The target is an agmatine deiminase family protein from Pseudomonadota.

Target sequence: MAFGAEESIWGAELLPVVQQNLATIARTIAHYEPVSMLVRESEYDLARQMVGDKVELVVADLNDLWMRDTGPVFVMTQQGQKAAVDFNFNGWGNKQQHNHDAKVAKLVASKAGVKLLNTRLVLEGGGIEVDGQGTAIITESCTLNKNRNPGISKAEFEDWLMPLLGLNKIIWLPGIKGKDINAMLDFLAY

Starting minibinder sequence: LPPFTSVDAAVRDLVEIGGDLTEEEVRAIRTYLEAKEKRFSPEQMEVVVSALRIHLLHRKAIRRRQ

Backbone model:
């Protein structure tokens, strides 16, 4: 998880409410499994106070809190070992400052002690839906645009992605870049 | 933050936080939470509702920046 909400993004009124909800999620999950939370050095004491002693805090530079998109994608290698793919997070196509969040995938892979797999592809983990049987659902608008993968064809994207994730089929959706409730609920299903 | 007690209470809280949810959006949230309640404990539902609150707060923050 990341305690990375920032006033410039969220505003002064909403920021403490976001932080309270992040802390509730972290504390509650920590009852069931180990939780590591990335936090800026300047906010370490605040985060510790809010999440308690059962959450591991890891100091890191951050731009925001969206770890599903900034973190690595975990896969199994052909040898059956766990590895992490770094998809070069670029702020959802340079829409947000990401100089810190672009480094999160590497940090998390190192912390997890797994092999890091590099690619030139830019992709957010939230834009990939896998069935665990070699099929993925991928949104065109989040992958095939010039701000993420300039000049790449769908066929080229598949040729690079499918071996990396162990896929034999991709189902393409055109995608709606909305922040409507239905898109948000679909994102949370994971 | 209030603990999860019922879908009805959670929906009222999310409507208050969102501030501008349509009847269709409220219905979508209710249906989603009712489906999750069938599989999740009250403590697990707190996580689900808190995640929804973060997303609604993000939508609100973005709308205020415009």
């Amino acid at each position: 998880m990341a305690f990375g909400a920032e006033e410039s993004i969220w505003g002064a009124e909403l920021l403490p409410v976001v932080q309270q909800n992040l802390a509730t999620i972290a504390r509650t999950i920590a009852h069931y499994e180990p939780v590591s939370m990335l936090v800026r050095e300047s906010e370490y004491d605040l985060a510790r106070q809010m999440v308690g002693d059962k959450v591991e805090l890891v100091v890191a530079d951050l731009n925001d809190l969206w770890m599903r998109d900034t973190g690595p994608v975990f896969v199994m290698t052909q040898q059956g070992q766990k590895a992490a793919v770094d998809f070069n997070f670029n702020g959802w196509g340079n829409k947000q400052q990401h100089n810190h969040d672009a480094k999160v995938a590497k940090l998390v892979a190192s912390k997890a002690g797994v092999k890091l797999l590099n690619t030139r592809l830019v992709l957010e983990g939230g834009g990939i839906e896998v069935d665990g049987q070699g099929t993925a659902i991928i949104t065109e608008s989040c992958t095939l645009n010039k701000n993420r993968n300039p000049g790449i064809s769908k066929a080229e994207f598949e040729d690079w992605l499918m071996p990396l994730l162990g896929l034999n089929k991709i189902i393409w959706l055109p995608g709606i870049k909305g922040k409507d409730i239905n898109a948000m609920l679909d994102f949370l299903a994971y | 933050l209030p603990p999860f007690t019922s879908v009805d209470a959670a929906v009222r809280d999310l409507v208050e936080i969102g501030g501008d949810l349509t009847e269709e959006e409220v219905r979508a949230i209710r249906t989603y939470l009712e489906a999750k309640e069938k599989r999740f404990s009250p403590e697990q539902m707190e996580v689900v509702v808190s995640a929804l609150r973060i997303h609604l707060l993000h939508r609100k923050a973005i709308r205020r920046r415009q």

All structures here are computed, and every effect on binding is a prediction drawn from them, not a measurement.

The first variant makes two swaps in the binder, Y32W in helix 2 and R59E in helix 3. Binder Y32 rests against target L185, while R59 grazes target K179 and I181. The pair is disfavored by the calculation, and the starting design is retained. W32 reaches target L188 as well as L185, but E59 only brushes target K179, and binder L56 loses target M184. The larger ring may shift neighboring packing, though its effect cannot be separated from the charge reversal.

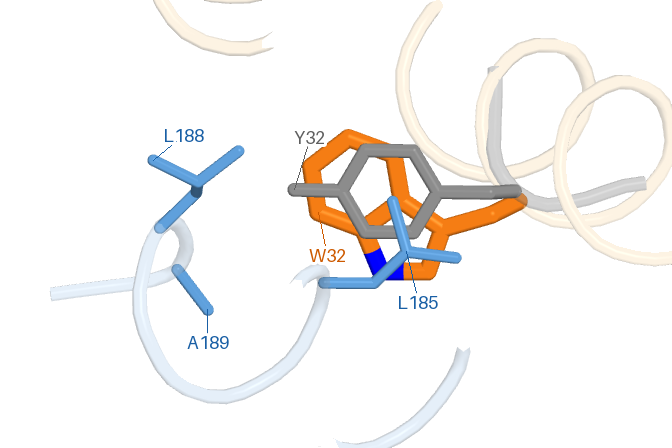
Binder swap Y32W beside target L185, L188 and A189, with the old side chain gray, the new one orange and target residues blue. Throughout, dashed lines are the polar contacts of just the one model drawn; the text counts only contacts that most of the models share.

The next variant combines A28F in helix 2 with R53S in helix 3. A28 lightly touches target I181, N182 and L185; R53 packs against and hydrogen-bonds to target N21. These swaps are predicted to weaken binding. F28 merely skims target L185, and S53 keeps the hydrogen bond without the packing. Binder L1, Y32 and V47 also lose target Q20, L185 and I29, respectively. Serine may be too short to replace arginine's contact surface.

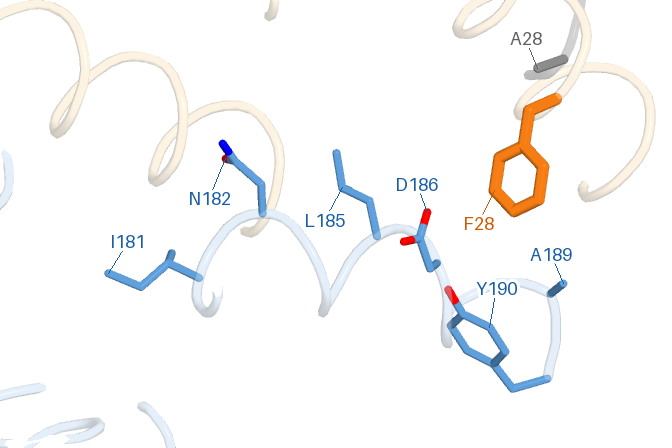
Binder swap A28F near target I181, N182 and L185.

A28V, Y32F, E43D and A61F are tried together. In helix 2, binder A28 and Y32 lie by target L185. In helix 3, E43 packs against target T28 and Y32 and hydrogen-bonds to target H31 and Y32, while A61 meets target W10. The calculation strongly disfavors this variant. The binder cannot be placed reliably, so there are no new contacts from which to single out a cause.

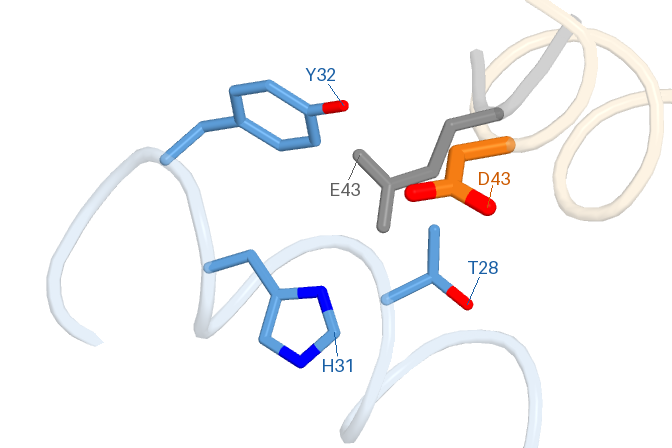
Binder swap E43D with target T28, H31 and Y32.

E43T and V47N both alter helix 3, where E43 bonds to target H31 and Y32, and V47 sits against target I25, T28 and I29. Binding is predicted to weaken greatly, and no dependable arrangement of the complex emerges. A plausible cause is that asparagine puts a polar amide against a largely nonpolar patch, although V47N is not tested alone.

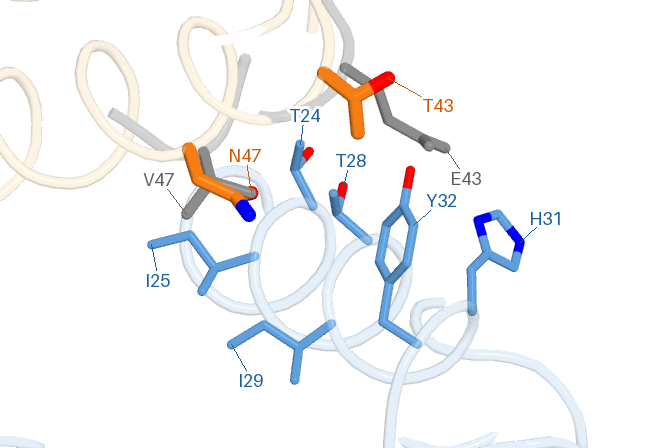
Binder swaps V47N and E43T with target I25, T28, I29, H31 and Y32.

Another variant pairs E24R in helix 2 with E46N in helix 3. E24 has no lasting contact with the target, and E46 only grazes target T28. The calculation favors the pair, which becomes the best design so far. R24 likewise finds no steady partner, and N46 brushes target T24. These contacts do not explain the gain; the binder's more positive net charge may contribute.

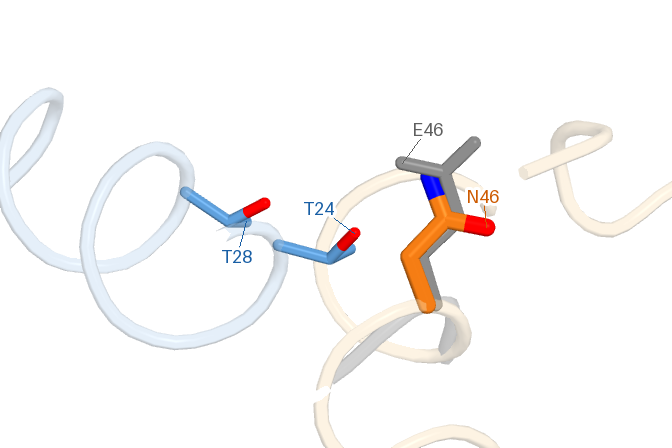
Binder swap E46N near target T24 and T28.

On this background, E43K and Q44I change adjacent residues of helix 3. E43 supplies hydrogen bonds to target H31 and Y32, and Q44 lightly touches that tyrosine. Predicted binding is essentially unchanged, and neither swap is kept. K43 packs against target T28, H31 and Y32 without the hydrogen bonds, while I44 leans on target Y32. Either the new packing compensates or those bonds contribute little.

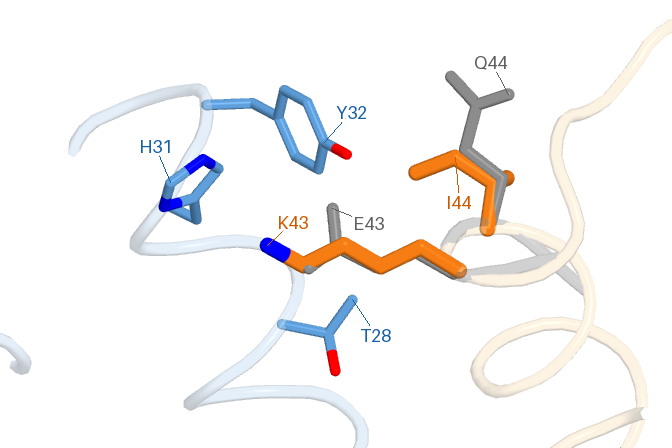
Binder swaps E43K and Q44I with target T28, H31 and Y32.

V48P and S50A lie further along helix 3. V48 makes no consistent target contact, whereas S50 hydrogen-bonds to target N21 and packs against target N21 and I25. This variant is predicted to strengthen binding, and both swaps are carried forward. A50 keeps the packing without the bond, and P48 stays off the interface. Binder E43 loses its packing with target T28 and Y32, and binder E25 approaches the like-charged target D180. Alanine may suit both the helix and the nonpolar target I25. Proline usually strains a helix, and its share in the result is unclear.

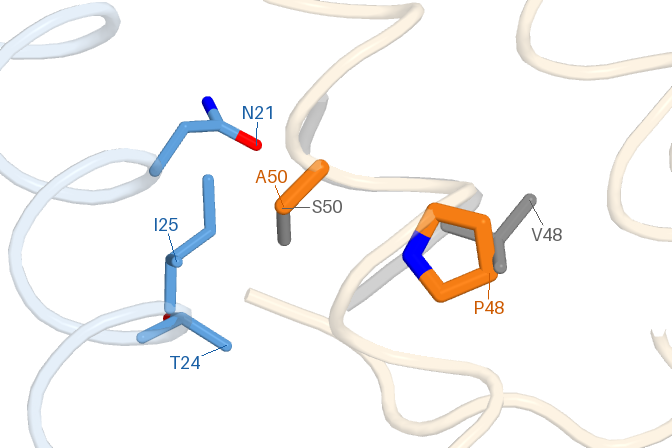
Binder swaps S50A and V48P with target N21, T24 and I25.

The loop swaps L21F and S41G come with R24K and E25T in helix 2. E25 packs against target I181 near D180, R24 grazes target N182, S41 grazes target Y32, and L21 has no steady partner. The set is strongly disfavored by the calculation. F21 and T25 only skim target I181 and N182, respectively, and K24 and G41 hold no contact. Binder N46 gains target T24, but I29 loses target I181 and E43 loses its hydrogen bonds. Poorer packing around target I181 may outweigh any relief of charge repulsion.

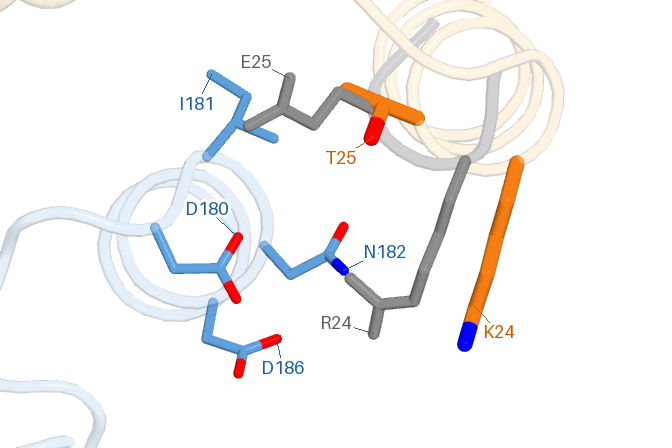
Binder swaps E25T and R24K near target D180, I181 and N182.

Q44A and K60R sit toward opposite ends of helix 3, where Q44 now rests on target Y32 and K60 on target L14. Together they are predicted to weaken binding. Both new residues keep those partners, binder S41 gains a hydrogen bond to target Y32, and binder E25 no longer lies close to target D180. The contacts offer no clear reason for the decline.

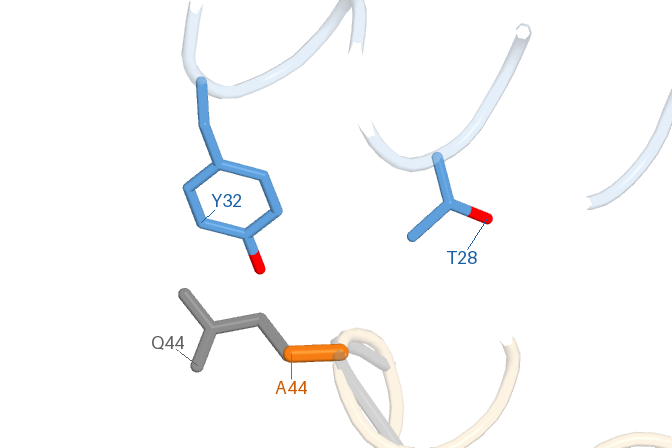
Binder swap Q44A with target T28 and Y32.

L1I changes the binder's N-terminal residue, which packs against target Q20 and N21, and R53Y replaces the arginine hydrogen-bonded to target N21. The calculation disfavors this variant by a wide margin. I1 and Y53 both touch target N21, but the hydrogen bond and the contact with target Q20 are gone. A rigid ring and a β-branched side chain may fit this polar patch less well than the more flexible originals.

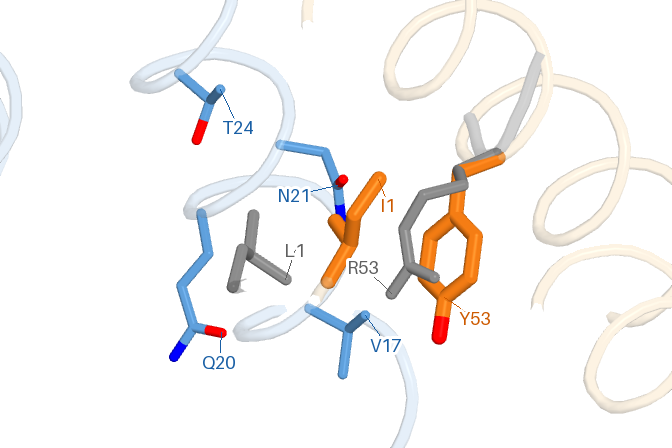
Binder swaps L1I and R53Y with target V17, Q20, N21 and T24.

The next variant spans the binder, with D13E in helix 1, T31A in helix 2, and E43S and L56A in helix 3. D13 and T31 lack steady target contacts, E43 hydrogen-bonds to target H31 and Y32, and L56 now meets target I181. The combination is favored by the calculation and becomes the best design so far. Binder E13 and A31 remain off the interface, while S43 and A56 just brush target T28 and M184. The glutamate's hydrogen bonds thus appear dispensable. Binder E25 is no longer near target D180, which may help, although disfavored variants share that change.

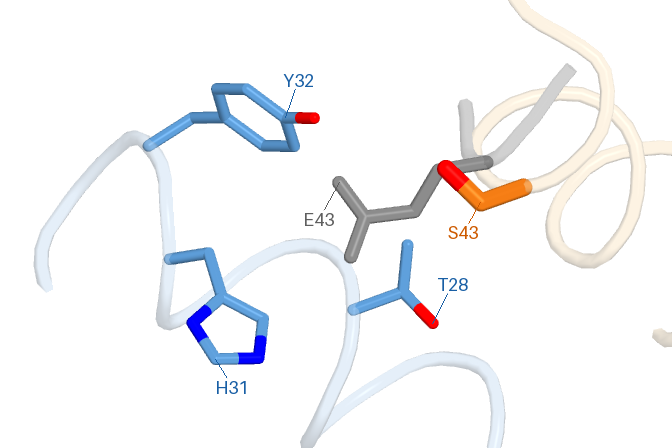
Binder swap E43S with target T28, H31 and Y32.

L1T is combined with K36W in helix 2 and with N46T and A51F in helix 3. L1 lies against target Q20 and N21, and A51 against target F187 and L188; K36 and N46 graze target L188 and T24, respectively. Binding is predicted to weaken. T1 shifts to hydrogen-bond with target T24, W36 has no stable partner, and T46 remains peripheral. F51 contacts target I25 and F187, binder I29 gains target M184, and binder V47 loses target I25. The phenyl ring may crowd V47 away from its partner.

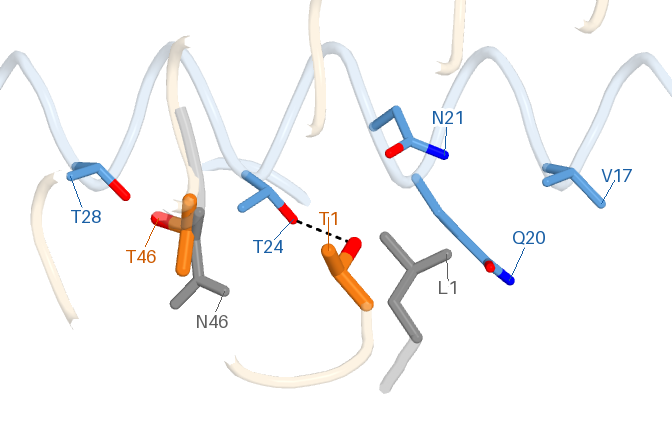
Binder swaps L1T and N46T with target Q20, N21, T24 and T28.

In helix 3, L52T replaces a leucine resting on target L188, and R59Y replaces an arginine that skims target K179. The calculation strongly disfavors the pair. Neither new side chain holds a target contact. The lost leucine-to-leucine packing is a likely cost, since threonine is shorter, more polar and less suited to a helix, though R59Y may also contribute.

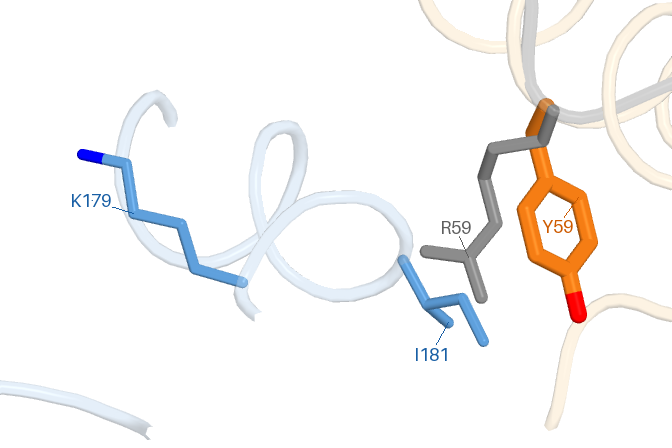
Binder swap R59Y near target K179 and I181.

Y32L and K36M in helix 2 accompany A50S and H58R in helix 3. Binder Y32 now packs against target L185 and L188 and hydrogen-bonds to the backbone of L188, a residue K36 also grazes. A50 meets target N21 and I25, and H58 lies against target W10 and W66. This variant is predicted to weaken binding. S50 regains its bond to target N21 and R58 keeps both tryptophans, but L32 scarcely reaches target L188 and M36 makes no steady contact. Losing the tyrosine's ring and hydroxyl is the most apparent explanation.

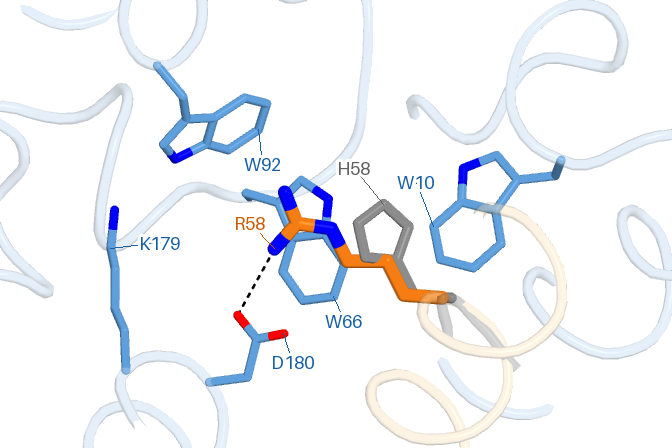
Binder swap H58R with target W10, W66 and W92.

A50H and R59L follow, both in helix 3. A50 sits against target N21 and I25, and R59 lightly touches target K179. A large weakening of binding is predicted. H50 adds target T24 to its partners, but binder V47 loses target I25, and L59 has no regular contact. Histidine may be too bulky where the helices meet, and removing the arginine's charge could add to the cost.

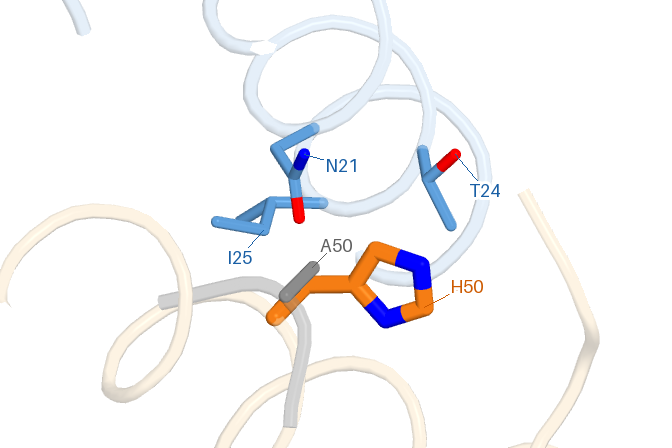
Binder swap A50H with target N21, T24 and I25.

L52I and L57Q replace two leucines of helix 3, the first against target L188 and the second against target V17 and V18. The variant is heavily disfavored by the calculation. I52 moves to target M184 and Q57 to target L14, while binder V47, I54 and K60 lose target I29, L65 and L14, respectively. Target D180 gains a salt bridge with binder R59 but also lies near binder E25 again. Altered branching and a polar amide beside the valines probably unsettle packing along the helix.

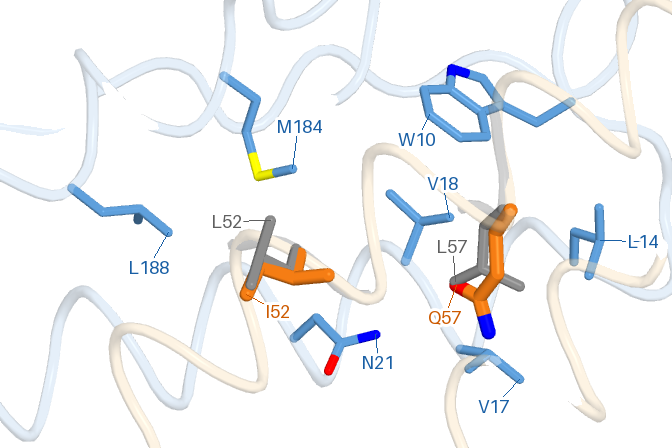
Binder swaps L57Q and L52I with target L14, V17, V18, M184 and L188.

I54F and K60V also fall in helix 3. I54 nestles among target N21, L22, L65 and W66, and K60 lies along target L14. The swaps are predicted to weaken binding sharply, and the model gives no trustworthy placement of the binder. Phenylalanine may overfill the space that isoleucine occupies, though valine's short reach and low helix propensity could also matter.

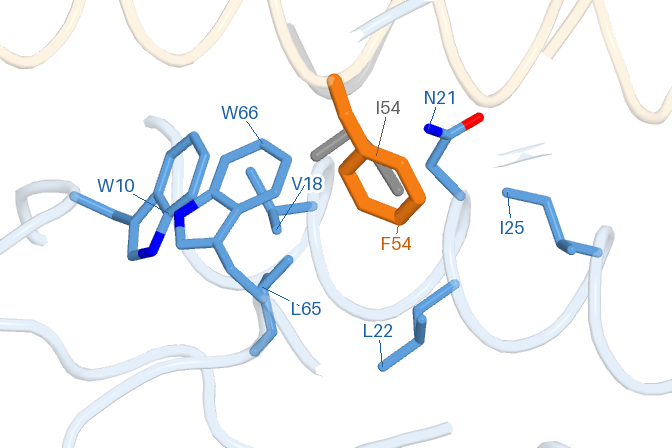
Binder swap I54F among target N21, L22, L65 and W66.

L1H is paired with R53S. At the binder's N terminus, L1 touches target Q20 and N21, and in helix 3, R53 packs against and bonds to target N21. The calculation strongly disfavors these swaps. H1 forms a hydrogen bond to target N21 but loses the leucine's packing, and S53 hardly reaches that asparagine. As with the earlier R53S variant, a hydrogen bond alone seems a poor substitute for the original contacts.

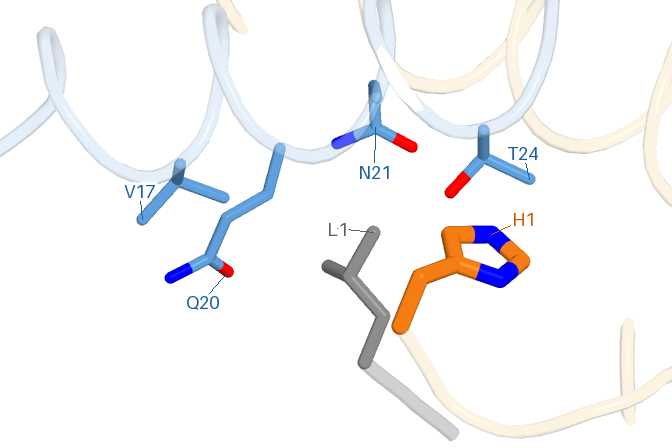
Binder swap L1H with target V17, Q20, N21 and T24.

The best design overall carries D13E, E24R, T31A, E43S, E46N, V48P, S50A and L56A. The calculation strongly favors it over the starting design, and its interface is modeled with confidence.

Final sequence: LPPFTSVDAAVRELVEIGGDLTEREVRAIRAYLEAKEKRFSPSQMNVPVAALRIHALHRKAIRRRQ

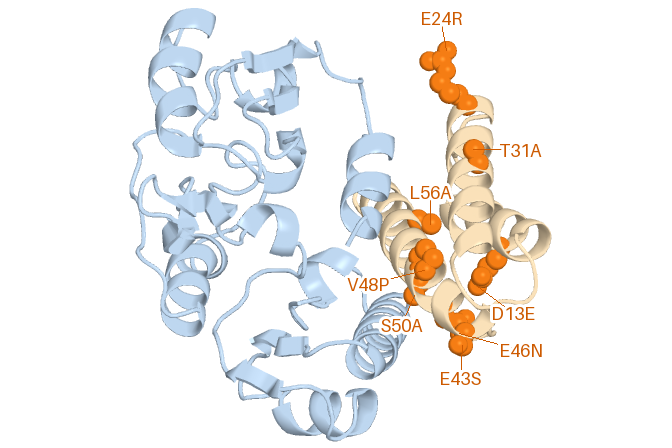
The whole final complex, with the target pale blue, the binder pale orange and side chains that differ from the start as orange spheres.

For this target, the predictions favor a closely fitted, largely nonpolar face on binder helix 3. V47 covers target I25, T28 and I29; L52 meets target L188; I54 fits among target N21, L22, L65 and W66; and L57 lies on target V17 and V18. Small residues appear best at binder positions 50 and 51. Binder H55, H58 and A61 cover the area around target W10 and W66, K60 rests on target L14, and R64 forms a salt bridge with target E13.

At the margins, the predictions favor packing combined with hydrogen bonding: binder L1 and R53 around target N21, binder Q44 against target Y32, and binder Y32 against target L185 and L188. They also favor designs lacking the glutamates at binder positions 24, 43 and 46, while every variant that replaces R59 is disfavored despite its faint contacts.

The changes to avoid, by the same predictions, are polar side chains at binder positions 47, 52 and 57, bulky rings at 50, 51 and 54, and replacement of binder L1, Y32 or R53. Because every variant contains several swaps, each of these preferences for a single position remains an inference.